Scientist: The target is Immunity protein 50 from Flavobacterium, possibly just one domain of it: MTFNNLKVEKIELFDSNEGEITFTNQNGKQIEAFFWGEKFEIEKRYLVEFSSLDYPLDWSVIFSENKQNLKSLIPENRLCSYLAYGQIKSINPTIVDFGDIVMEINLPTNDEKVIGEYIYWKIDRLDILNIKSCT

The starting design is a nanobody, numbered sequentially along its chain: QVQLQESGGGLVQPGGSLRLSCAASGRTISDYNVSWFRQAPGKEREFVAVALKKKSITFYADSVQGRFTVSRDDAKNTVYLQMNSLKPEDTAVYYCAIQDPNGGSSQPFYWGQGTQVTVSA

Predicted starting complex, target first:
């Protein structure tokens, strides 16, 4: 499980049950994610586990495009989409530290040589998987 | 110009093993990701396995995980696919391929001519 400690900054509803939520992490970085059905209170802190819609990528892209060994999410113009730069922390499941968040990705492997490698990932939409209130 | 020549295919019973080889010429495979694909009759070509230039990190299609092993011998400019516990569903023409790992997803594959693997009682 990969929880991120985040404060709710803004909530925008698209319809009655879904919308975009903006979090601020402990370093002041804003992270936008898609939510469906969850209830949040503005200014309250939560432990948030994310998931993403996968974007198909070639192996050559995943393992060669993070040439500067970055850990960051770069927003794109589409809803909650990112160019994501990170470092693989563990496998089974594959967990990546993107700097701004830590998240499991769908890159299954048994090859331990990937641990510590810097990768590129493309997040089509960042979703909320689980939340817990920090009361 | 790169040329890739597969060998080692043939007819084998279910549960058997084969080792495919792919000899490269014209380029040094050490600069490339090296891959195996296969194409069964009436189906699209599908990914089987890759050995990356980077540390020879490997990935496998779910259907072959644990049964097939890809490897590369850069000194011999050769790629291998060890196939164990073969099933009738593995029947296909197997292709090796190399791809420059740099420059994004649009880098072309360079394909071999293929070798037939038939798994049948």

How does it sit?

Colleague: Mostly through CDR2. Binder Val50, Leu52 and Phe59, with framework Phe47, gather around target Trp59. Leu52 and Phe59 also meet target Phe63, and Phe59 reaches Leu107 and Thr109. Binder Lys54 and Lys55 form salt bridges with target Glu117, while Ile57 lies against target Lys113, Val114 and Glu117. Hydrogen bonds join binder Lys54 to the backbone of target Phe63, and the backbones of binder Thr58 and Pro101 to target Asp111 and Ser64, respectively. All structures and binding effects here are computed, and none has been checked by experiment.

Scientist: What does Q107A do?

Colleague: It comes out ahead in the prediction and becomes the working design. Gln107, in CDR3, has no lasting contact with the target, and alanine just grazes target Ser60. Binder Gln99 gains a hydrogen bond to target Asp58, so the smaller side chain may help the loop settle.

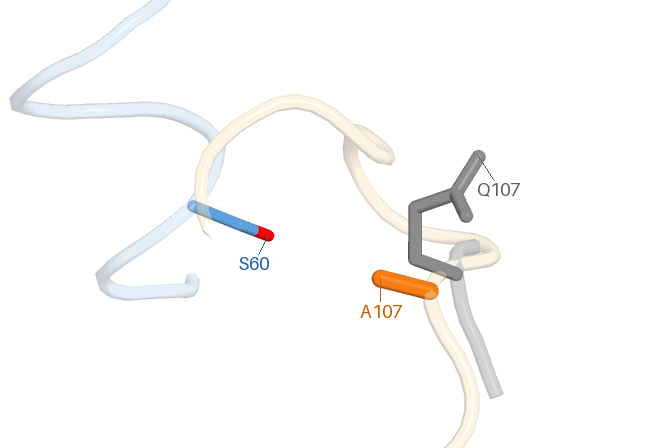
Q107A near target Ser60, with the old side chain gray, the new one orange and target residues blue. These views use one predicted model apiece and draw its polar contacts as dashes; the discussion ignores those that don't recur across predictions.

Scientist: And F59R?

Colleague: That is expected to be a far weaker binder. Binder Phe59 lies among target Trp59, Phe63, Leu107 and Thr109, and with arginine the nanobody has no reliable placement. A charged side chain probably suits this largely hydrophobic patch poorly.

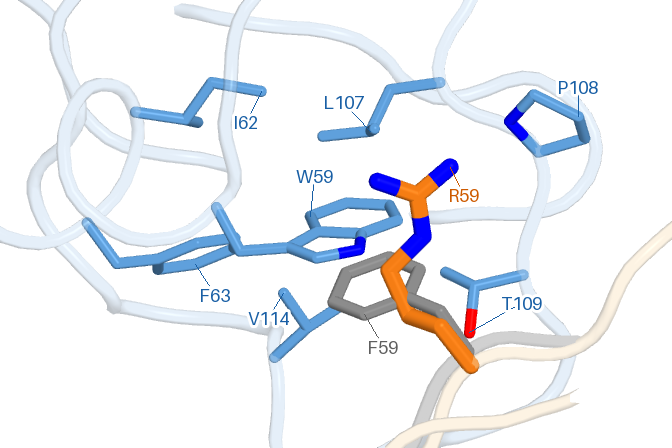
F59R overlaid on the earlier pose, with target Trp59, Phe63, Leu107 and Thr109.

Scientist: How does G104P fare?

Colleague: It is computed to be strongly unfavorable. The backbone of Gly104, in CDR3, hydrogen-bonds to target Ser60, and the variant's position on the target is uncertain. Proline restricts the backbone and lacks an amide hydrogen, either of which could disrupt that arrangement.

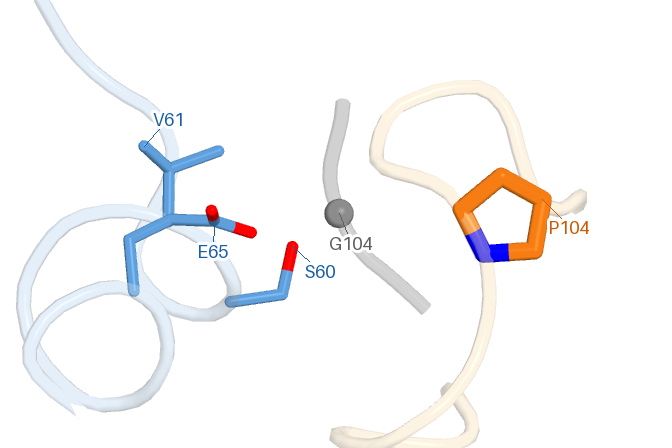
G104P overlaid on the earlier pose, near target Ser60, Val61 and Glu65.

Scientist: What about P101A?

Colleague: This substitution is computed to be favorable, and it is carried forward. In the working design, binder Pro101 only brushes target Ser60 and Ser64, and alanine does the same. The gains are in CDR2, where Lys55 now meets target Lys113 and Ile57 meets target Asp111. A less constrained CDR3 may let the nanobody seat better.

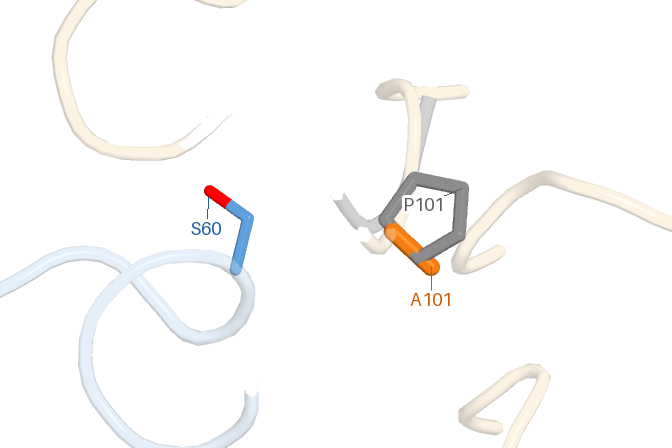
P101A beside target Ser60.

Scientist: What happens with S105N?

Colleague: It comes out behind in the prediction. Ser105, in CDR3, lightly touches target Val61 and Glu65, while asparagine grazes only Val61. Binder Phe59 gains contact with target Val114, but binder Ile57 loses target Asp111. These small shifts offer no clear explanation.

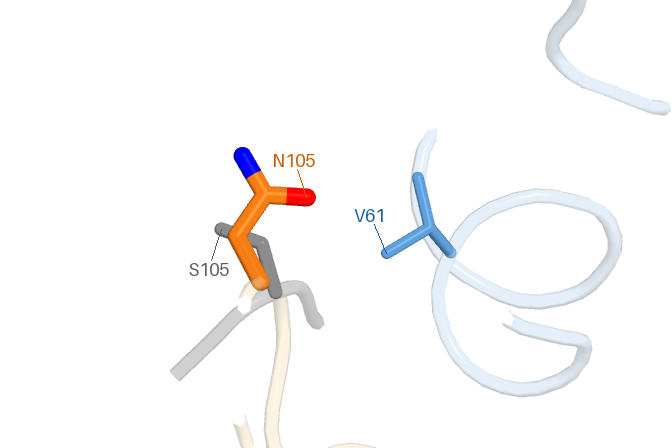
S105N beside target Val61.

Scientist: Suppose the step is F59Y+N102I.

Colleague: The pair is expected to be a weaker binder. Binder Tyr59 keeps target Trp59, Phe63 and Leu107 but loses Thr109, and Ile102 gives up asparagine's faint contacts with target Ser64 and Lys67. Binder Asn33 closes on target Trp59, and Ser105 on target Ser60 and Val61. However, CDR2 loses its hydrogen bond to target Phe63, along with the Lys55 and Ile57 contacts that came with P101A. Either substitution could be responsible.

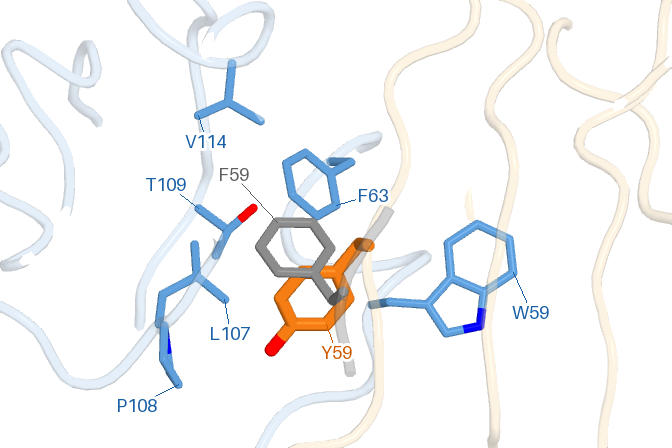
F59Y among target Trp59, Phe63, Leu107 and Thr109.

Scientist: And S56N+F59P?

Colleague: That falls far behind in the prediction, with no dependable model of the complex. Binder Ser56 only skims target Asp111 and Lys113, whereas Phe59 is central to the hydrophobic contact. Replacing its aromatic ring with proline is the likelier cause, though this step doesn't separate them.

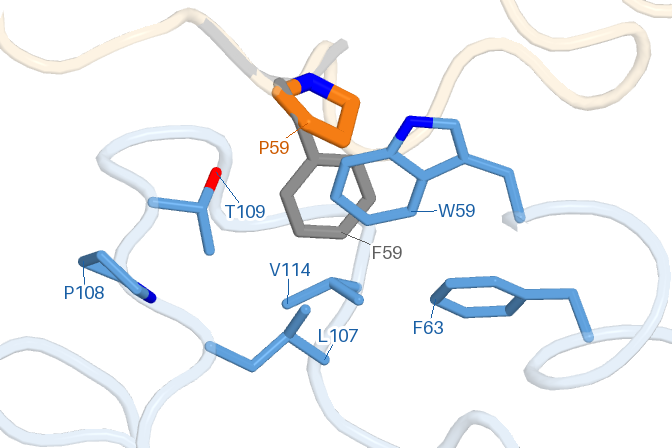
F59P overlaid on the earlier pose, with target Trp59, Phe63 and Leu107.

Scientist: What does K55G do?

Colleague: A much weaker binder is expected. Binder Lys55 rests against target Lys113 and forms a salt bridge with target Glu117, and the glycine variant can't be placed with confidence. Glycine removes both the charge and the long side chain, and it may also loosen CDR2.

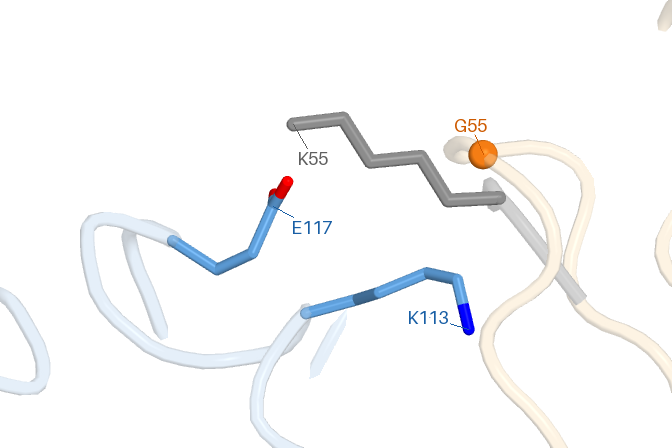
K55G near target Lys113 and Glu117.

Scientist: How about N33P?

Colleague: It is computed to be highly unfavorable. Asn33, in CDR1, makes only light contact with target Trp59 and Ser60, yet proline leaves the binding arrangement unresolved. So little contact hardly explains that. Asparagine may help support the neighboring binder loops.

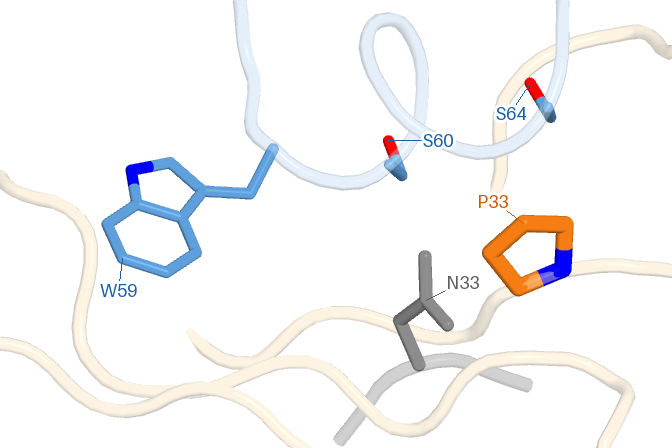
N33P near target Trp59, Ser60 and Ser64.

Scientist: What about N33F+S105R?

Colleague: Together they come out far behind in the prediction, despite many new contacts. Binder Phe33 presses against target Trp59, Ser60 and Phe63. Binder Arg105 forms a salt bridge and a backbone hydrogen bond with target Glu65, and hydrogen-bonds to target Tyr120. The backbone of binder Asn102 also bonds to target Lys67. But binder Lys54 loses its bond to target Phe63, and Ile57 loses target Asp111. The bulkier residues may gain their contacts at the expense of CDR2's fit.

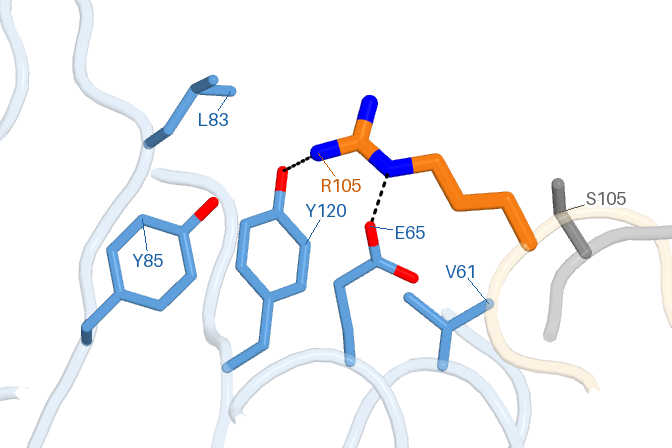
S105R with target Val61, Glu65 and Tyr120.

Scientist: And N102F?

Colleague: This one is expected to be a much weaker binder. Binder Asn102 grazes target Ser64 and Lys67, while phenylalanine finds no steady partner. CDR2 suffers too: Lys54 loses its hydrogen bond to target Phe63, Ile57 its contact with target Asp111, and Thr58 a backbone hydrogen bond to target Thr109. A hydrophobic residue seems to have little to gain at this polar edge, which also fits the earlier isoleucine.

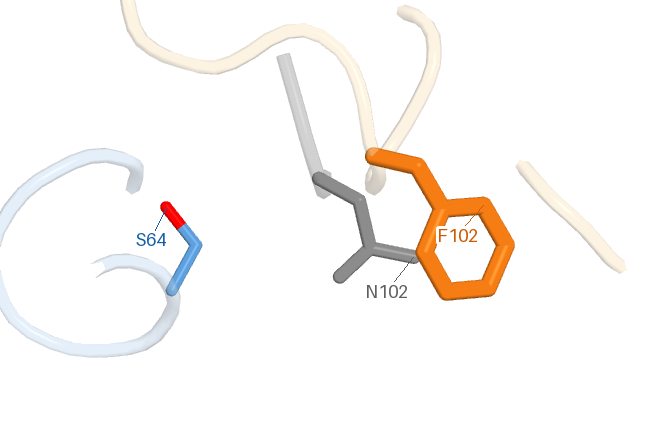
N102F near target Ser64.

Scientist: How does D100T+F109N fare?

Colleague: The combination is computed to be very unfavorable, and its placement is unreliable. In the working design, binder Asp100 just brushes target Ser60, and binder Phe109 brushes target Asp58. Such slight contacts don't account for the result. Either residue might help shape CDR3.

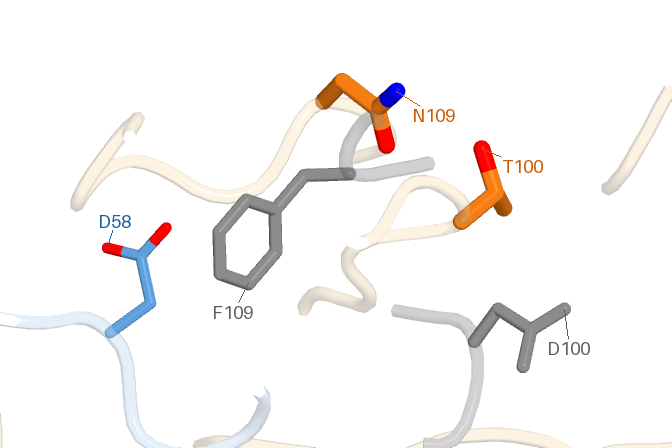
The D100T+F109N variant near target Asp58.

Scientist: What happens with L52F+I57V?

Colleague: It lands far behind in the prediction, with no trustworthy complex. Binder Leu52 sits against target Phe63, and Ile57 spans target Asp111, Lys113, Val114 and Glu117. Phenylalanine could crowd the first site, or valine could underfill the second. Keeping both hydrophobic apparently isn't enough.

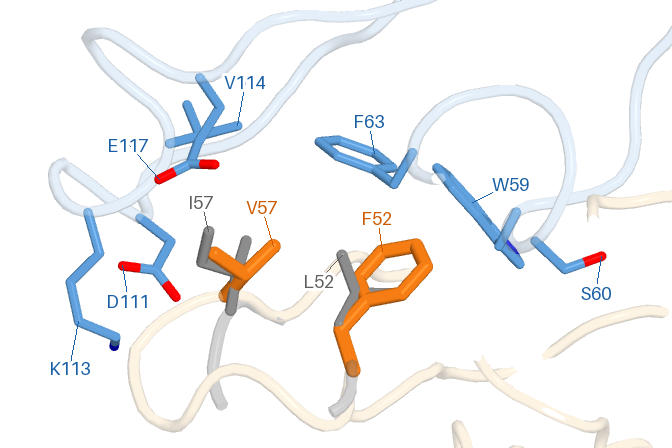
L52F+I57V overlaid on the earlier pose, with target Phe63, Asp111, Lys113, Val114 and Glu117.

Scientist: And I57K?

Colleague: Expect a far weaker binder here, as no convincing pose emerges. The nearby target Asp111 and Glu117 might seem to invite lysine, but binder Ile57 also touches target Val114 and Lys113. The site probably needs isoleucine's branched, nonpolar shape more than another charge.

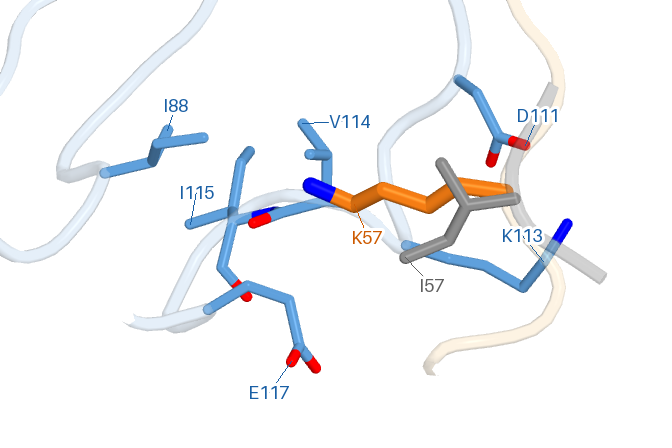
I57K among target Asp111, Lys113, Val114 and Glu117.

Scientist: What does N33S do?

Colleague: It is computed to be sharply unfavorable. Serine is small and polar, yet the nanobody's placement becomes uncertain. Binder Asn33's faint contacts with target Trp59 and Ser60 again explain little. Since proline also fares badly, asparagine's particular size and hydrogen bonding may matter.

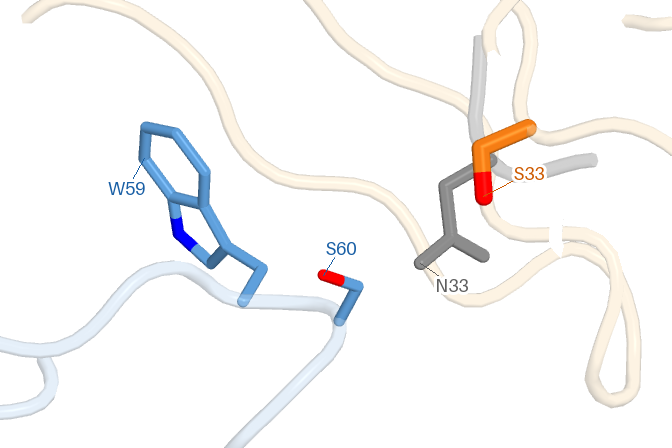
N33S beside target Trp59 and Ser60.

Scientist: How about G104S?

Colleague: That comes out far behind in the prediction. Binder Gly104's backbone hydrogen bond to target Ser60 dwindles to a light touch with serine. Binder Gln99 also loses its bond to target Asp58, and Ile57 its contact with target Asp111. Taken with the proline result, this suggests the loop needs glycine's small size or backbone freedom.

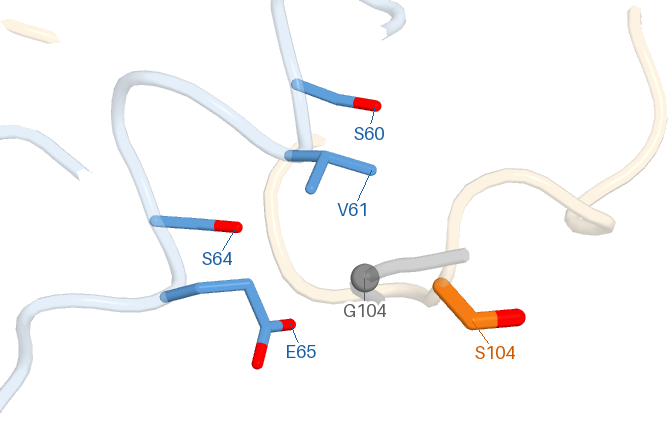
G104S near target Ser60, Val61, Ser64 and Glu65.

Scientist: What about Q99E+D100E?

Colleague: The pair is expected to be a stronger binder and becomes the working design. Binder Gln99 hydrogen-bonds to target Asp58 and Ser60. Glu99 drops the Asp58 bond, keeps its hold on Ser60 and adds hydrogen bonds to the backbone of target Trp59 and Ser60. A carboxylate is a good partner for backbone amides, which may outweigh the repulsion from nearby Asp58. Binder Glu100 skims target Ser60 just as aspartate does, and the backbone of binder Ala101 gains a hydrogen bond to target Ser64. Neither substitution can be credited alone.

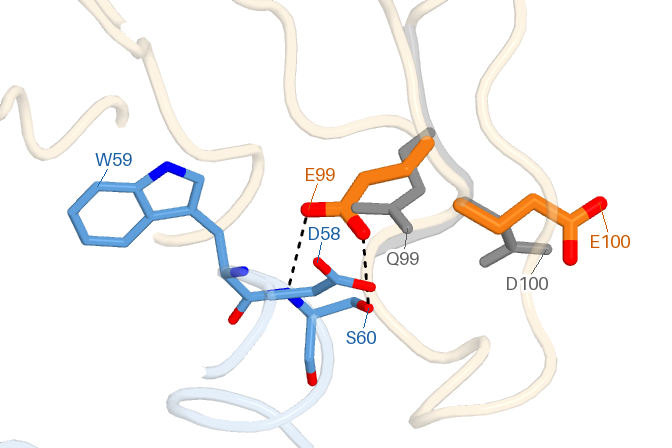
Q99E+D100E with target Asp58, Trp59 and Ser60.

Scientist: And V50I?

Colleague: It is computed to be strongly unfavorable. Both valine and isoleucine at binder position 50 touch target Trp59. With isoleucine, though, binder Thr58 loses its backbone hydrogen bond to target Thr109, and Glu99 moves away from target Asp58 and loses its bond to the backbone of target Ser60. The extra carbon may nudge a snug interface out of alignment.

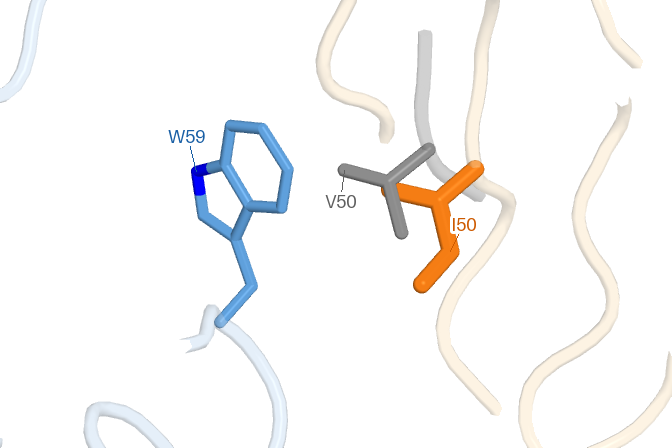
V50I against target Trp59.

Scientist: Which design is best overall?

Colleague: The one carrying Q99E+D100E+P101A+Q107A, all in CDR3. It comes out far ahead of the start in the prediction, and its interface is modeled with confidence.

Its sequence is: QVQLQESGGGLVQPGGSLRLSCAASGRTISDYNVSWFRQAPGKEREFVAVALKKKSITFYADSVQGRFTVSRDDAKNTVYLQMNSLKPEDTAVYYCAIEEANGGSSAPFYWGQGTQVTVSA

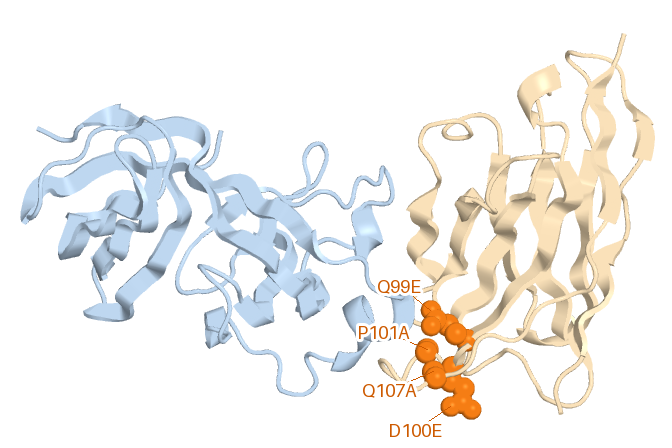
The whole final complex, with the target pale blue, the binder pale orange and side chains that differ from the start as orange spheres.

Scientist: So what does this target want from a binder?

Colleague: The predictions favor a closely fitted hydrophobic surface around target Trp59 and Phe63, supplied by binder Phe47, Val50, Leu52 and Phe59. Beside it, they favor binder Ile57 against target Val114 and its neighbors, positive Lys54 and Lys55 facing target Glu117, and Thr58 hydrogen-bonding to target Thr109 and Asp111.

In CDR3, they favor small alanines at 101 and 107, glycine at 104 for its backbone bond to target Ser60, and the glutamate pair at 99 and 100, with Glu99 bonding to the target backbone. Binder Asn33, Asn102 and Ser105 look best left as they are, despite their light contacts.

They disfavor a positive charge at binder position 57 or 59, extra bulk at 50, glycine at 55 and proline at 33 or 104. New contacts at the edge are not predicted to pay off when CDR2 loses its own hydrogen bonds and packing.